# Substitutions in a minibinder against a YceI-like protein

The target was a lipid/polyisoprenoid-binding YceI-like domain-containing protein from Gammaproteobacteria.

Target sequence: MKKLLLILATTSCFASAANWQLNPEQSSLNFVSIKNTTVAETHQFSNLSGSWSDQGLVKIQIPVSSLETNIPIRNQRMLDFVLKAKQYTEITAQAEIKPDTIATLAVSKSMVITLPITVSIAGESTTLMANIRVLKLNASTIQASTESPLILNVDSANLTAGVDKLQQLAQLNDISKVVPVTFSVNFSTEI

Starting minibinder sequence: SIRILSINFGDDYVIFAIDGEIIFVYYYDKDGNLYPFVITAELDLSLSDEELKEILREKLRLKLV

Backbone model:
């Protein structure tokens, strides 16, 4: 009788899987515009939010208003014509990382995961293959970063019309349709 | 001293205030909205106004994308 009650109590304590929240102040995303073959500039999104559920669903929201290119008219034109900010206030990303994938990862150790990430930009979805390094900072904090850059293609992401408008307004003949993307995101949980 | 140059850029109007390697840009769109920003560049200030304007026009194109 007492041994059966003890077994039931220990199994009920075992069942919890963590829910993780993204720390906006410890997370950032950068992308690179390439023009005239040799001119590259890095731009940023910030104020990211997101969650990693106990079912393994990763959801990340990127407010389009956080775009910073250091050129105010470029910020505004990217918001208006590429991101369609009046209709779409966020870029969203989804991925699946089951908790068991990192269950054996020790504190201060890292591993690389190759996975698909589905991104929605301006109402259009695309899927990119990503190599993500996951570092367990401590028992309640992980950092996930691009091991290698994501390569966003403007045309395959259905952003052609917006980027063409931006190029037309800039009167520039030579821009790359290839956009490298890097990010580092921090997730934490209550223990 | 500061060298001031201006260009038409399509229907837009742009004023450059050049102070050494720092170029203050005052971009006026066709609707009259002002977008101020800064470009850093090495310019040969012995060039004529028209030569500098063409250099600045190209630098501007690269900053608008």
């Amino acid at each position: 009788m007492k041994k059966l009650l003890l077994i039931l109590a220990t199994t009920s304590c075992f069942a919890s899987a963590a829910n993780w929240q993204l720390n906006p102040e410890q997370s950032s995303l950068n992308f690179v515009s390439i023009k005239n073959t040799t001119v590259a500039e890095t731009h940023q999104f910030s104020n990211l939010s997101g969650s990693w559920s106990d079912q393994g669903l990763v959801k990340i929201q990127i407010p389009v208003s956080s775009l910073e290119t250091n050129i105010p008219i470029r910020n505004q034109r990217m918001l208006d014509f590429v991101l369609k900010a009046k209709q779409y206030t966020e870029i969203t990303a989804q991925a699946e990382i089951k908790p068991d994938t990192i269950a054996t990862l020790a504190v201060s150790k890292s591993m690389v995961i190759t996975l698909p990430i589905t991104v929605s930009i301006a109402g259009e979805s695309t899927t990119l293959m990503a190599n993500i390094r996951v570092l367990k900072l401590n028992a309640s904090t992980i950092q996930a970063s691009t091991e290698s850059p994501l390569i966003l293609n403007v045309d395959s992401a259905n952003l052609t019309a917006g980027v063409d408008k931006l190029q037309q307004l800039a009167q520039l003949n030579d821009i790359s349709k290839v956009v490298p993307v890097t990010f580092s995101v921090n997730f934490s949980t209550e223990i | 001293s500061i060298r001031i140059l201006s260009i038409n850029f399509g229907d837009d109007y742009v004023i450059f205030a050049i102070d050494g390697e720092i170029i203050f840009v005052y971009y006026y769109d066709k609707d009259g909205n002002l977008y101020p920003f800064v470009i850093t560049a090495e310019l040969d200030l012995s060039l004529s106004d028209e030569e500098l304007k063409e250099i600045l026009r190209e630098k501007l194109r690269l900053k608008l994308v």

Every structure and every effect on binding described here was computed rather than measured.

## Round 1: Tyr27 to Phe

Changing binder Tyr27 to Phe, in the third strand, was predicted to improve binding, and the variant became the running best. Tyrosine had rested against target Ile73 and hydrogen-bonded to target Arg77, whereas phenylalanine packed against both. Arginine offers a flat face and a hydrocarbon stem as well as a charge, so a plain aromatic ring may have suited this spot better than one bearing a hydroxyl.

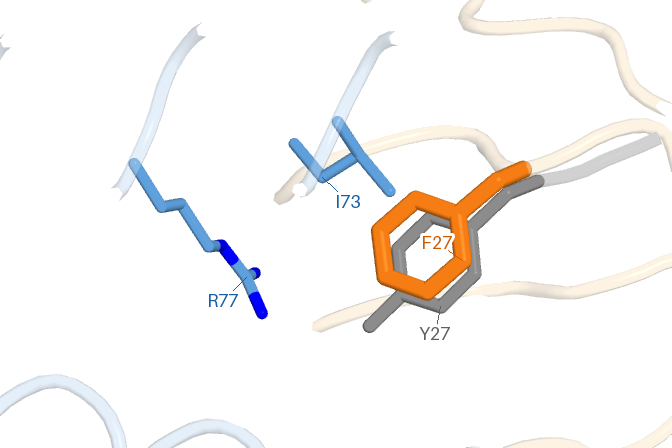
Binder Tyr27 to Phe, with the old side chain in gray, the new one in orange, and target Ile73 and Arg77 in blue. In every panel, a dashed line is a polar contact in that particular model; some don't hold up in repeat predictions, and the text doesn't count them.

## Round 2: Arg61 to Lys

With Arg61 to Lys in its helix, the binder underperformed the running best in silico. Arginine had touched target Gln171 and Leu172 and hydrogen-bonded to the Gln171 backbone. Of these contacts, the shorter lysine kept only the packing with Gln171. Binder Glu58 and Leu62 also lost touch with target Asn36, while binder Val65 gained contact with target Ala170. The losses apparently outweighed the gain, and Arg61 stayed.

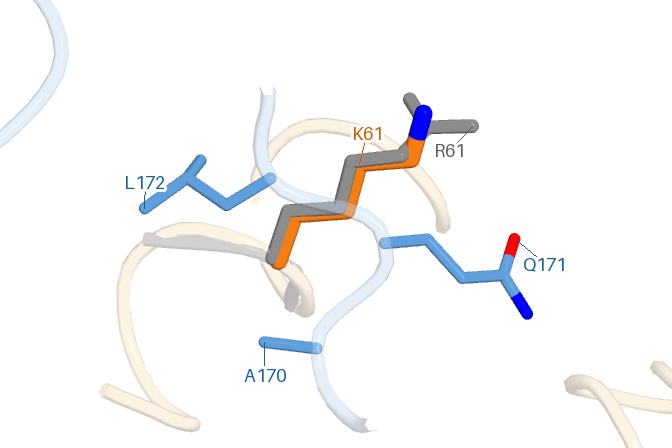
Binder Arg61 to Lys beside target Ala170, Gln171 and Leu172.

## Round 3: Pro36 to Ala, Glu58 to Gly and Leu62 to Arg

This round combined Pro36 to Ala in the binder's fourth strand with Glu58 to Gly and Leu62 to Arg in its helix. The set was predicted to impair binding severely and was dropped.

Pro36 had only grazed target Pro72, Glu58 had hydrogen-bonded to target Asn36, and Leu62 had lain against target Asn36 and Val39. The variant could not be placed reliably on the target. Glycine can destabilize a helix, and arginine put a charge where a nonpolar group had packed, but no single substitution could be blamed.

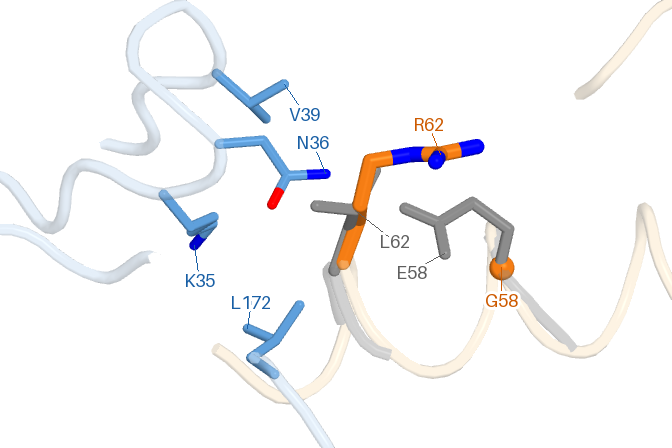
Binder Leu62 to Arg and Glu58 to Gly, overlaid on the earlier pose, with target Lys35, Asn36, Val39 and Leu172.

## Round 4: Leu64 to Gln

Binding was predicted to be greatly impaired by Leu64 to Gln, at the end of the binder's helix, so leucine was retained. It had sat against target Ala170, and without it no dependable bound arrangement emerged. Alanine's methyl group offers an amide no hydrogen-bonding partner, which suggests that this position needed a nonpolar side chain.

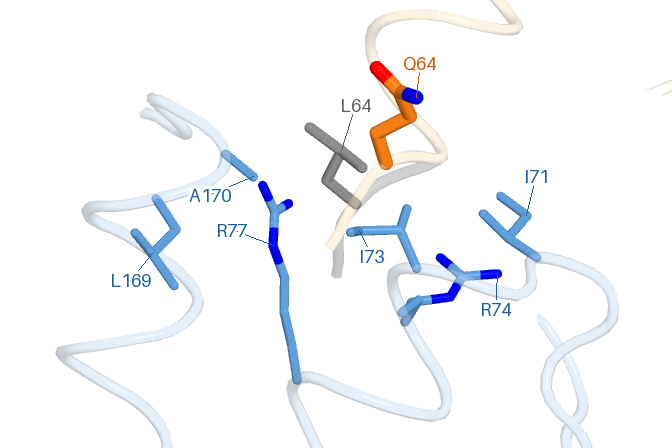
Binder Leu64 to Gln among target Ile71, Ile73, Arg74, Arg77, Leu169 and Ala170.

## Round 5: Phe9 to Trp, Phe27 to Tyr and Leu62 to Gln

A binder carrying Phe9 to Trp, Phe27 to Tyr and Leu62 to Gln underperformed by a wide margin in silico and was set aside. Phe9, in the first strand, had contacted target Ala170 and Gln171; Phe27 had covered target Ile73 and Arg77; and Leu62 had met target Asn36 and Val39.

The variant's placement was too uncertain to assign new contacts. Tyr27 had been compatible with a defined interface in the starting design, so tryptophan's bulk or glutamine's polarity seemed likelier causes, though neither was isolated.

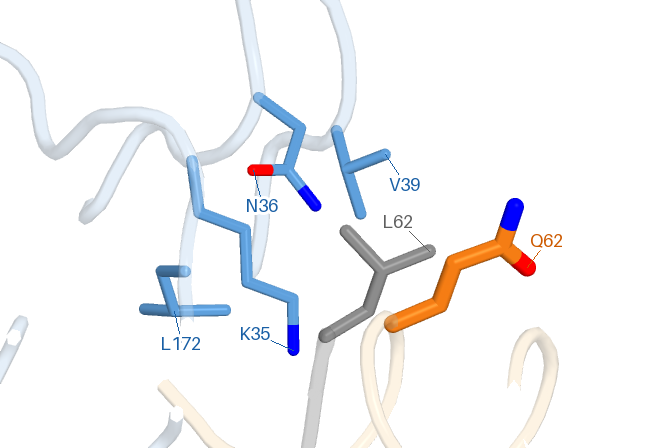
Binder Leu62 to Gln near target Lys35, Asn36, Val39 and Leu172.

## Round 6: Asp12 to Tyr

The substitution Asp12 to Tyr, in the binder's second strand, was predicted to impair binding sharply and was not kept. Aspartate had formed a salt bridge with target Arg77, while the tyrosine variant had no well-defined position on the target. A large neutral ring cannot replace that charge pairing and may also have crowded the site.

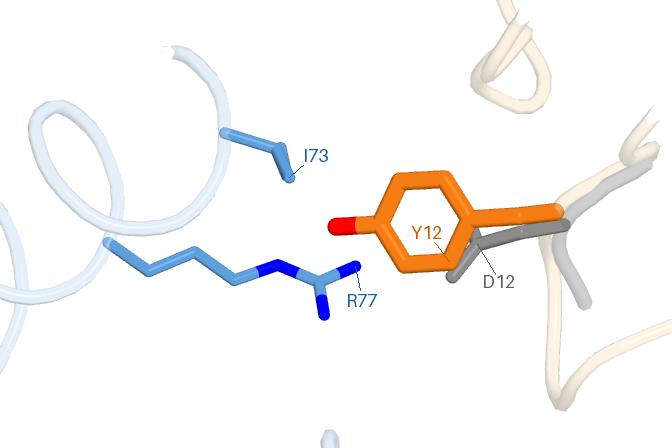
Binder Asp12 to Tyr, superimposed on the earlier pose, with target Ile73 and Arg77.

## Round 7: Asp12 to Glu, Glu58 to Asp and Leu62 to Met

Together, the binder substitutions Asp12 to Glu, Glu58 to Asp and Leu62 to Met underperformed in silico, leaving the running best unchanged. Glu12 preserved the salt bridge to target Arg77, but the shorter Asp58 lost the hydrogen bond to target Asn36. Met62 kept leucine's partners, added packing with target Lys35 and Leu172, and made a backbone hydrogen bond to Lys35. Elsewhere, binder Tyr35 lost its contact with target Gln76.

The added contacts did not guarantee a better prediction. The greater flexibility of glutamate and methionine may have carried a cost, but the individual effects could not be separated.

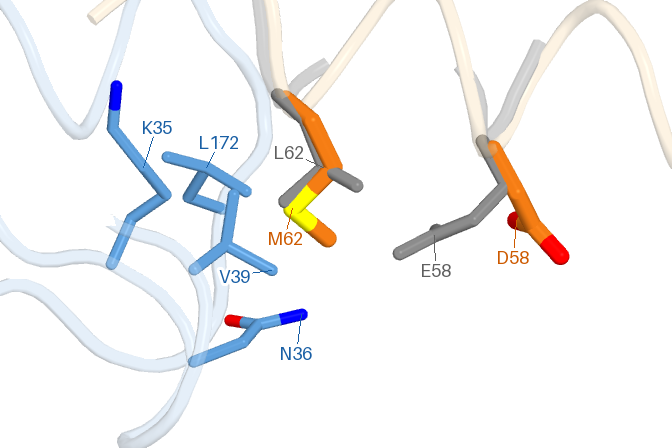
Binder Leu62 to Met and Glu58 to Asp with target Lys35, Asn36, Val39 and Leu172.

## Round 8: Asn8 to Lys, Asn33 to Lys and Arg61 to Lys

The binder with Asn8 to Lys, Asn33 to Lys and Arg61 to Lys outperformed the running best in silico, and all three substitutions were carried forward. Positions 8 and 33, in the first and fourth strands, had no lasting contact with the target before or after. Lys61 again kept only the packing with target Gln171, and binder Glu58 again lost its bond to target Asn36.

Arg61 to Lys alone had underperformed on the same background in round 2. The benefit therefore presumably depended on one or both of the other lysines, although the contacts did not show how.

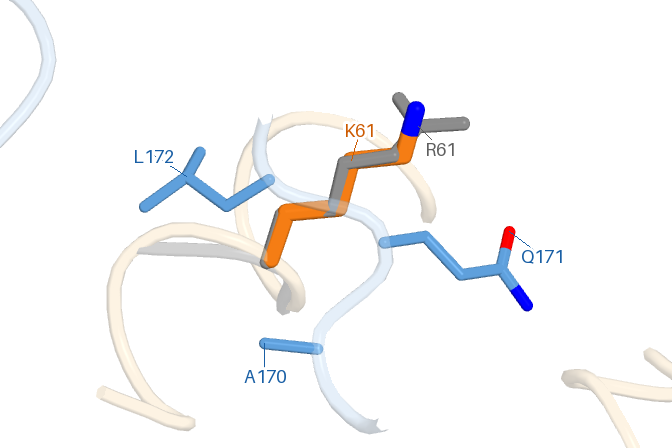
Binder Arg61 to Lys alongside target Ala170, Gln171 and Leu172.

## Round 9: Ile22 to Arg

In the binder's third strand, Ile22 to Arg was predicted to impair binding heavily and was discarded. Isoleucine had made no consistent target contact, yet the variant yielded no trustworthy model of the complex. Replacing a nonpolar, strand-favoring residue with a charged one may have disturbed the binder's own fold.

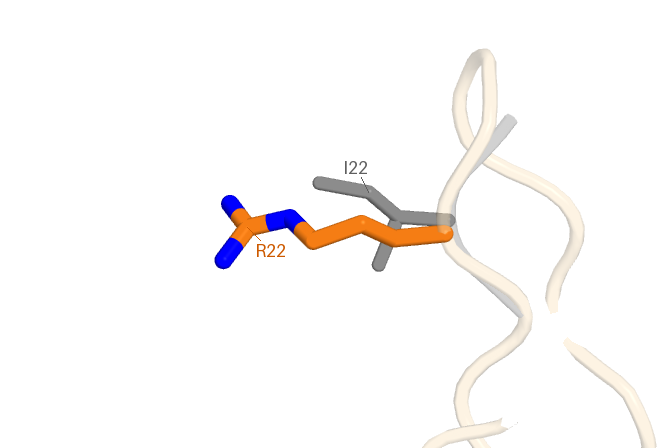
Binder Ile22 to Arg, overlaid on the earlier pose, with no target residue near enough to draw.

## Round 10: Leu34 to Phe

Changing binder Leu34 to Phe, in the fourth strand, gave a variant that underperformed drastically in silico and went no further. Leucine had not steadily engaged the target, and with phenylalanine the binder's placement became uncertain. One possibility is that the larger ring distorted this strand, which also carried the interface residues Tyr35 and Phe37.

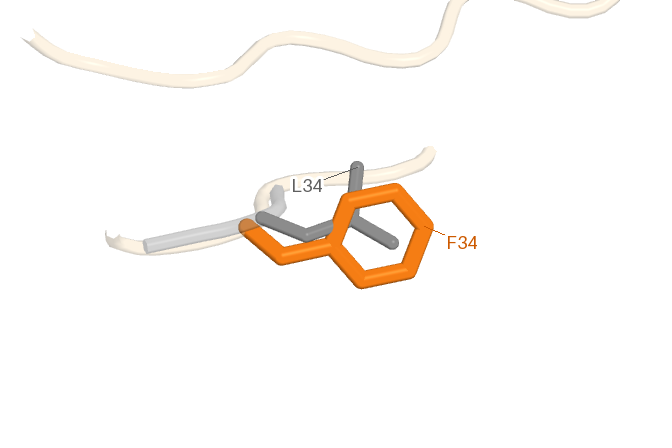
Binder Leu34 to Phe, superimposed on the earlier pose, with no target residue close enough to show.

## Round 11: Phe24 to Tyr

A large impairment of binding was predicted for Phe24 to Tyr in the binder's third strand, so phenylalanine stayed. Neither ring held a steady target contact, though binder Leu62 lost its packing with target Val39. That loss hardly explained so large an effect; the added hydroxyl might have upset packing within the binder.

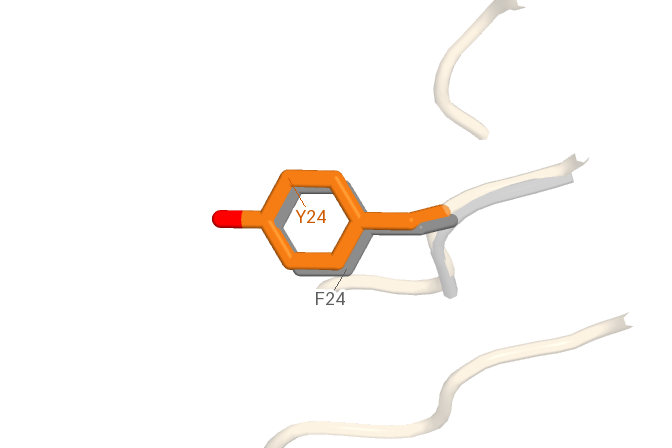
Binder Phe24 to Tyr, with no target residue within drawing distance.

## Round 12: Phe37 to Met

The binder bearing Phe37 to Met, in the fourth strand, greatly underperformed the running best in silico and was rejected. The ring had pressed against target Ile71 and Pro72, and the methionine variant found no convincing bound position. Aromatic rings often stack well on proline, and a flexible chain probably could not supply the same flat surface.

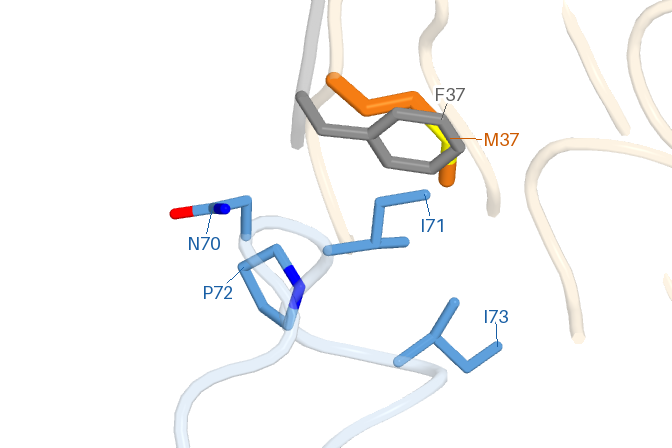
Binder Phe37 to Met facing target Asn70, Ile71, Pro72 and Ile73.

## Round 13: Tyr35 to Phe

Binder Tyr35 to Phe, also in the fourth strand, was predicted to impair binding, and tyrosine was kept. Both rings touched target Pro72, Ile73 and Gln76, and binder Leu62 even gained a backbone hydrogen bond to target Lys35. The contacts thus left the result unexplained. Removing a hydroxyl had helped at binder position 27, but the lesson did not transfer.

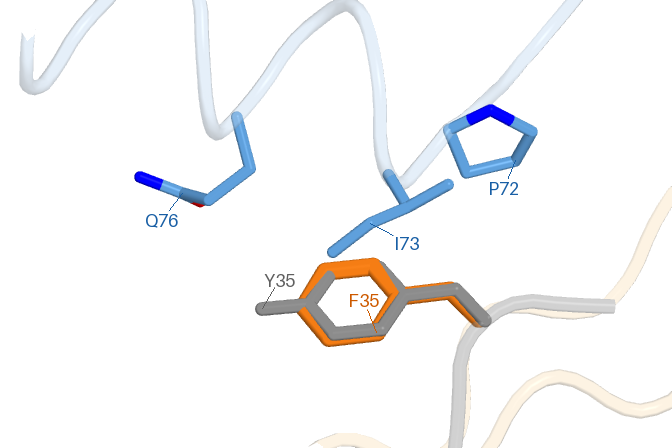
Binder Tyr35 to Phe against target Pro72, Ile73 and Gln76.

## Round 14: Tyr26 to Asp

With Tyr26 to Asp in its third strand, the binder outperformed the running best in silico and took its place. Neither residue made a persistent target contact. Elsewhere, binder Lys61 gained packing with target Leu172, and binder Leu62 gained a backbone hydrogen bond to target Lys35. The helix may have settled more favorably, although the same hydrogen bond had appeared in underperforming variants and was insufficient as an explanation.

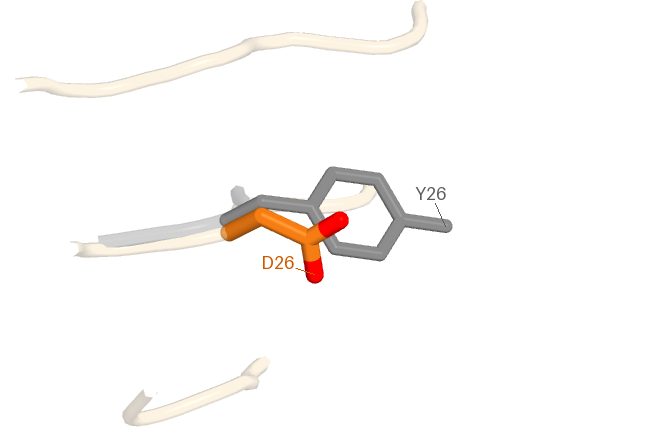
Binder Tyr26 to Asp, with no target residue near enough to appear.

## Round 15: Phe37 to Met

Tried on the binder that now carried Asp26, Phe37 to Met was again predicted to impair binding severely and was not adopted. This time the contacts could be read: methionine still touched target Ile71 but had lost target Pro72. This supported the inference that the ring mattered because it covered the proline.

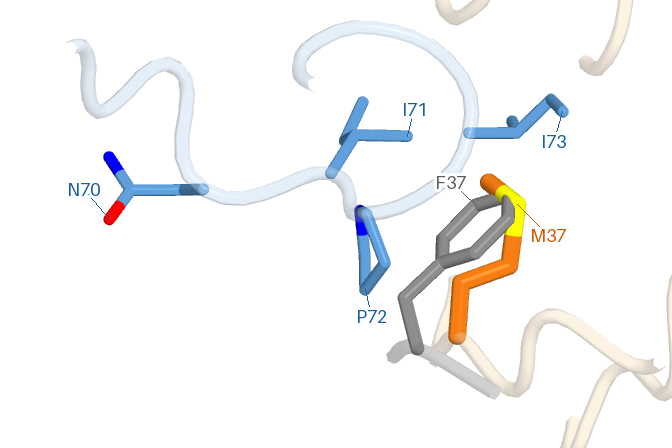
Binder Phe37 to Met beside target Asn70, Ile71, Pro72 and Ile73.

## The overall best design

The design from round 14 was the best overall and far outperformed the start in silico, with a confidently modelled interface. It carried Asn8 to Lys, Tyr26 to Asp, Tyr27 to Phe, Asn33 to Lys and Arg61 to Lys.

Final sequence: SIRILSIKFGDDYVIFAIDGEIIFVDFYDKDGKLYPFVITAELDLSLSDEELKEILREKLKLKLV

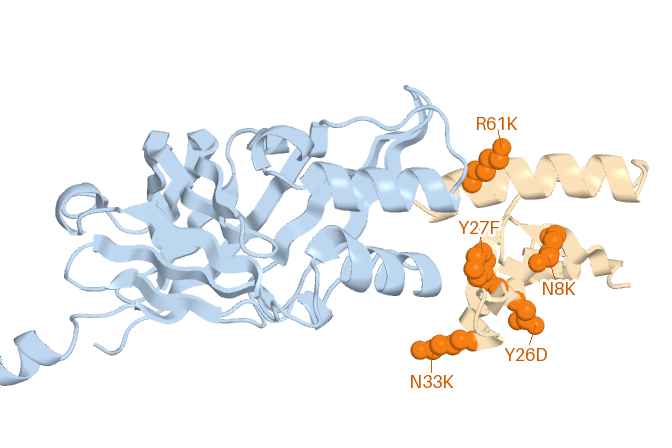
The whole final complex, with the target in pale blue, the binder in pale orange, and side chains that differ from the start as orange spheres.

## What this target wants from a binder

Along the target stretch from Ile71 to Arg77, the predictions favored aromatic binder residues: Phe37 on Ile71 and Pro72, Tyr35 on Pro72, Ile73 and Gln76, and Phe27 on Ile73 and Arg77. They also favored an acid at binder position 12 to pair with target Arg77.

In the binder's helix, they favored nonpolar side chains, with Leu64 against target Ala170 and probably Leu62 against target Lys35, Asn36 and Val39. Binder Leu62 was changed only in combinations, as was binder Phe9, which covered target Ala170 and Gln171. Binder position 61 met target Gln171 and Leu172 with a long basic side chain, arginine being preferred in the direct comparison. Binder Lys63 formed a salt bridge with target Glu41, and binder Val65 lay against target Leu172 and Ile175, but neither was varied.

The predictions disfavored methionine at binder position 37, glutamine at 64, tyrosine at 12 and phenylalanine at 35. Binder residues without steady target contacts mattered too: the predictions favored Asp26 and the Lys8 and Lys33 pair, and strongly preferred Ile22, Phe24 and Leu34 to the replacements tried.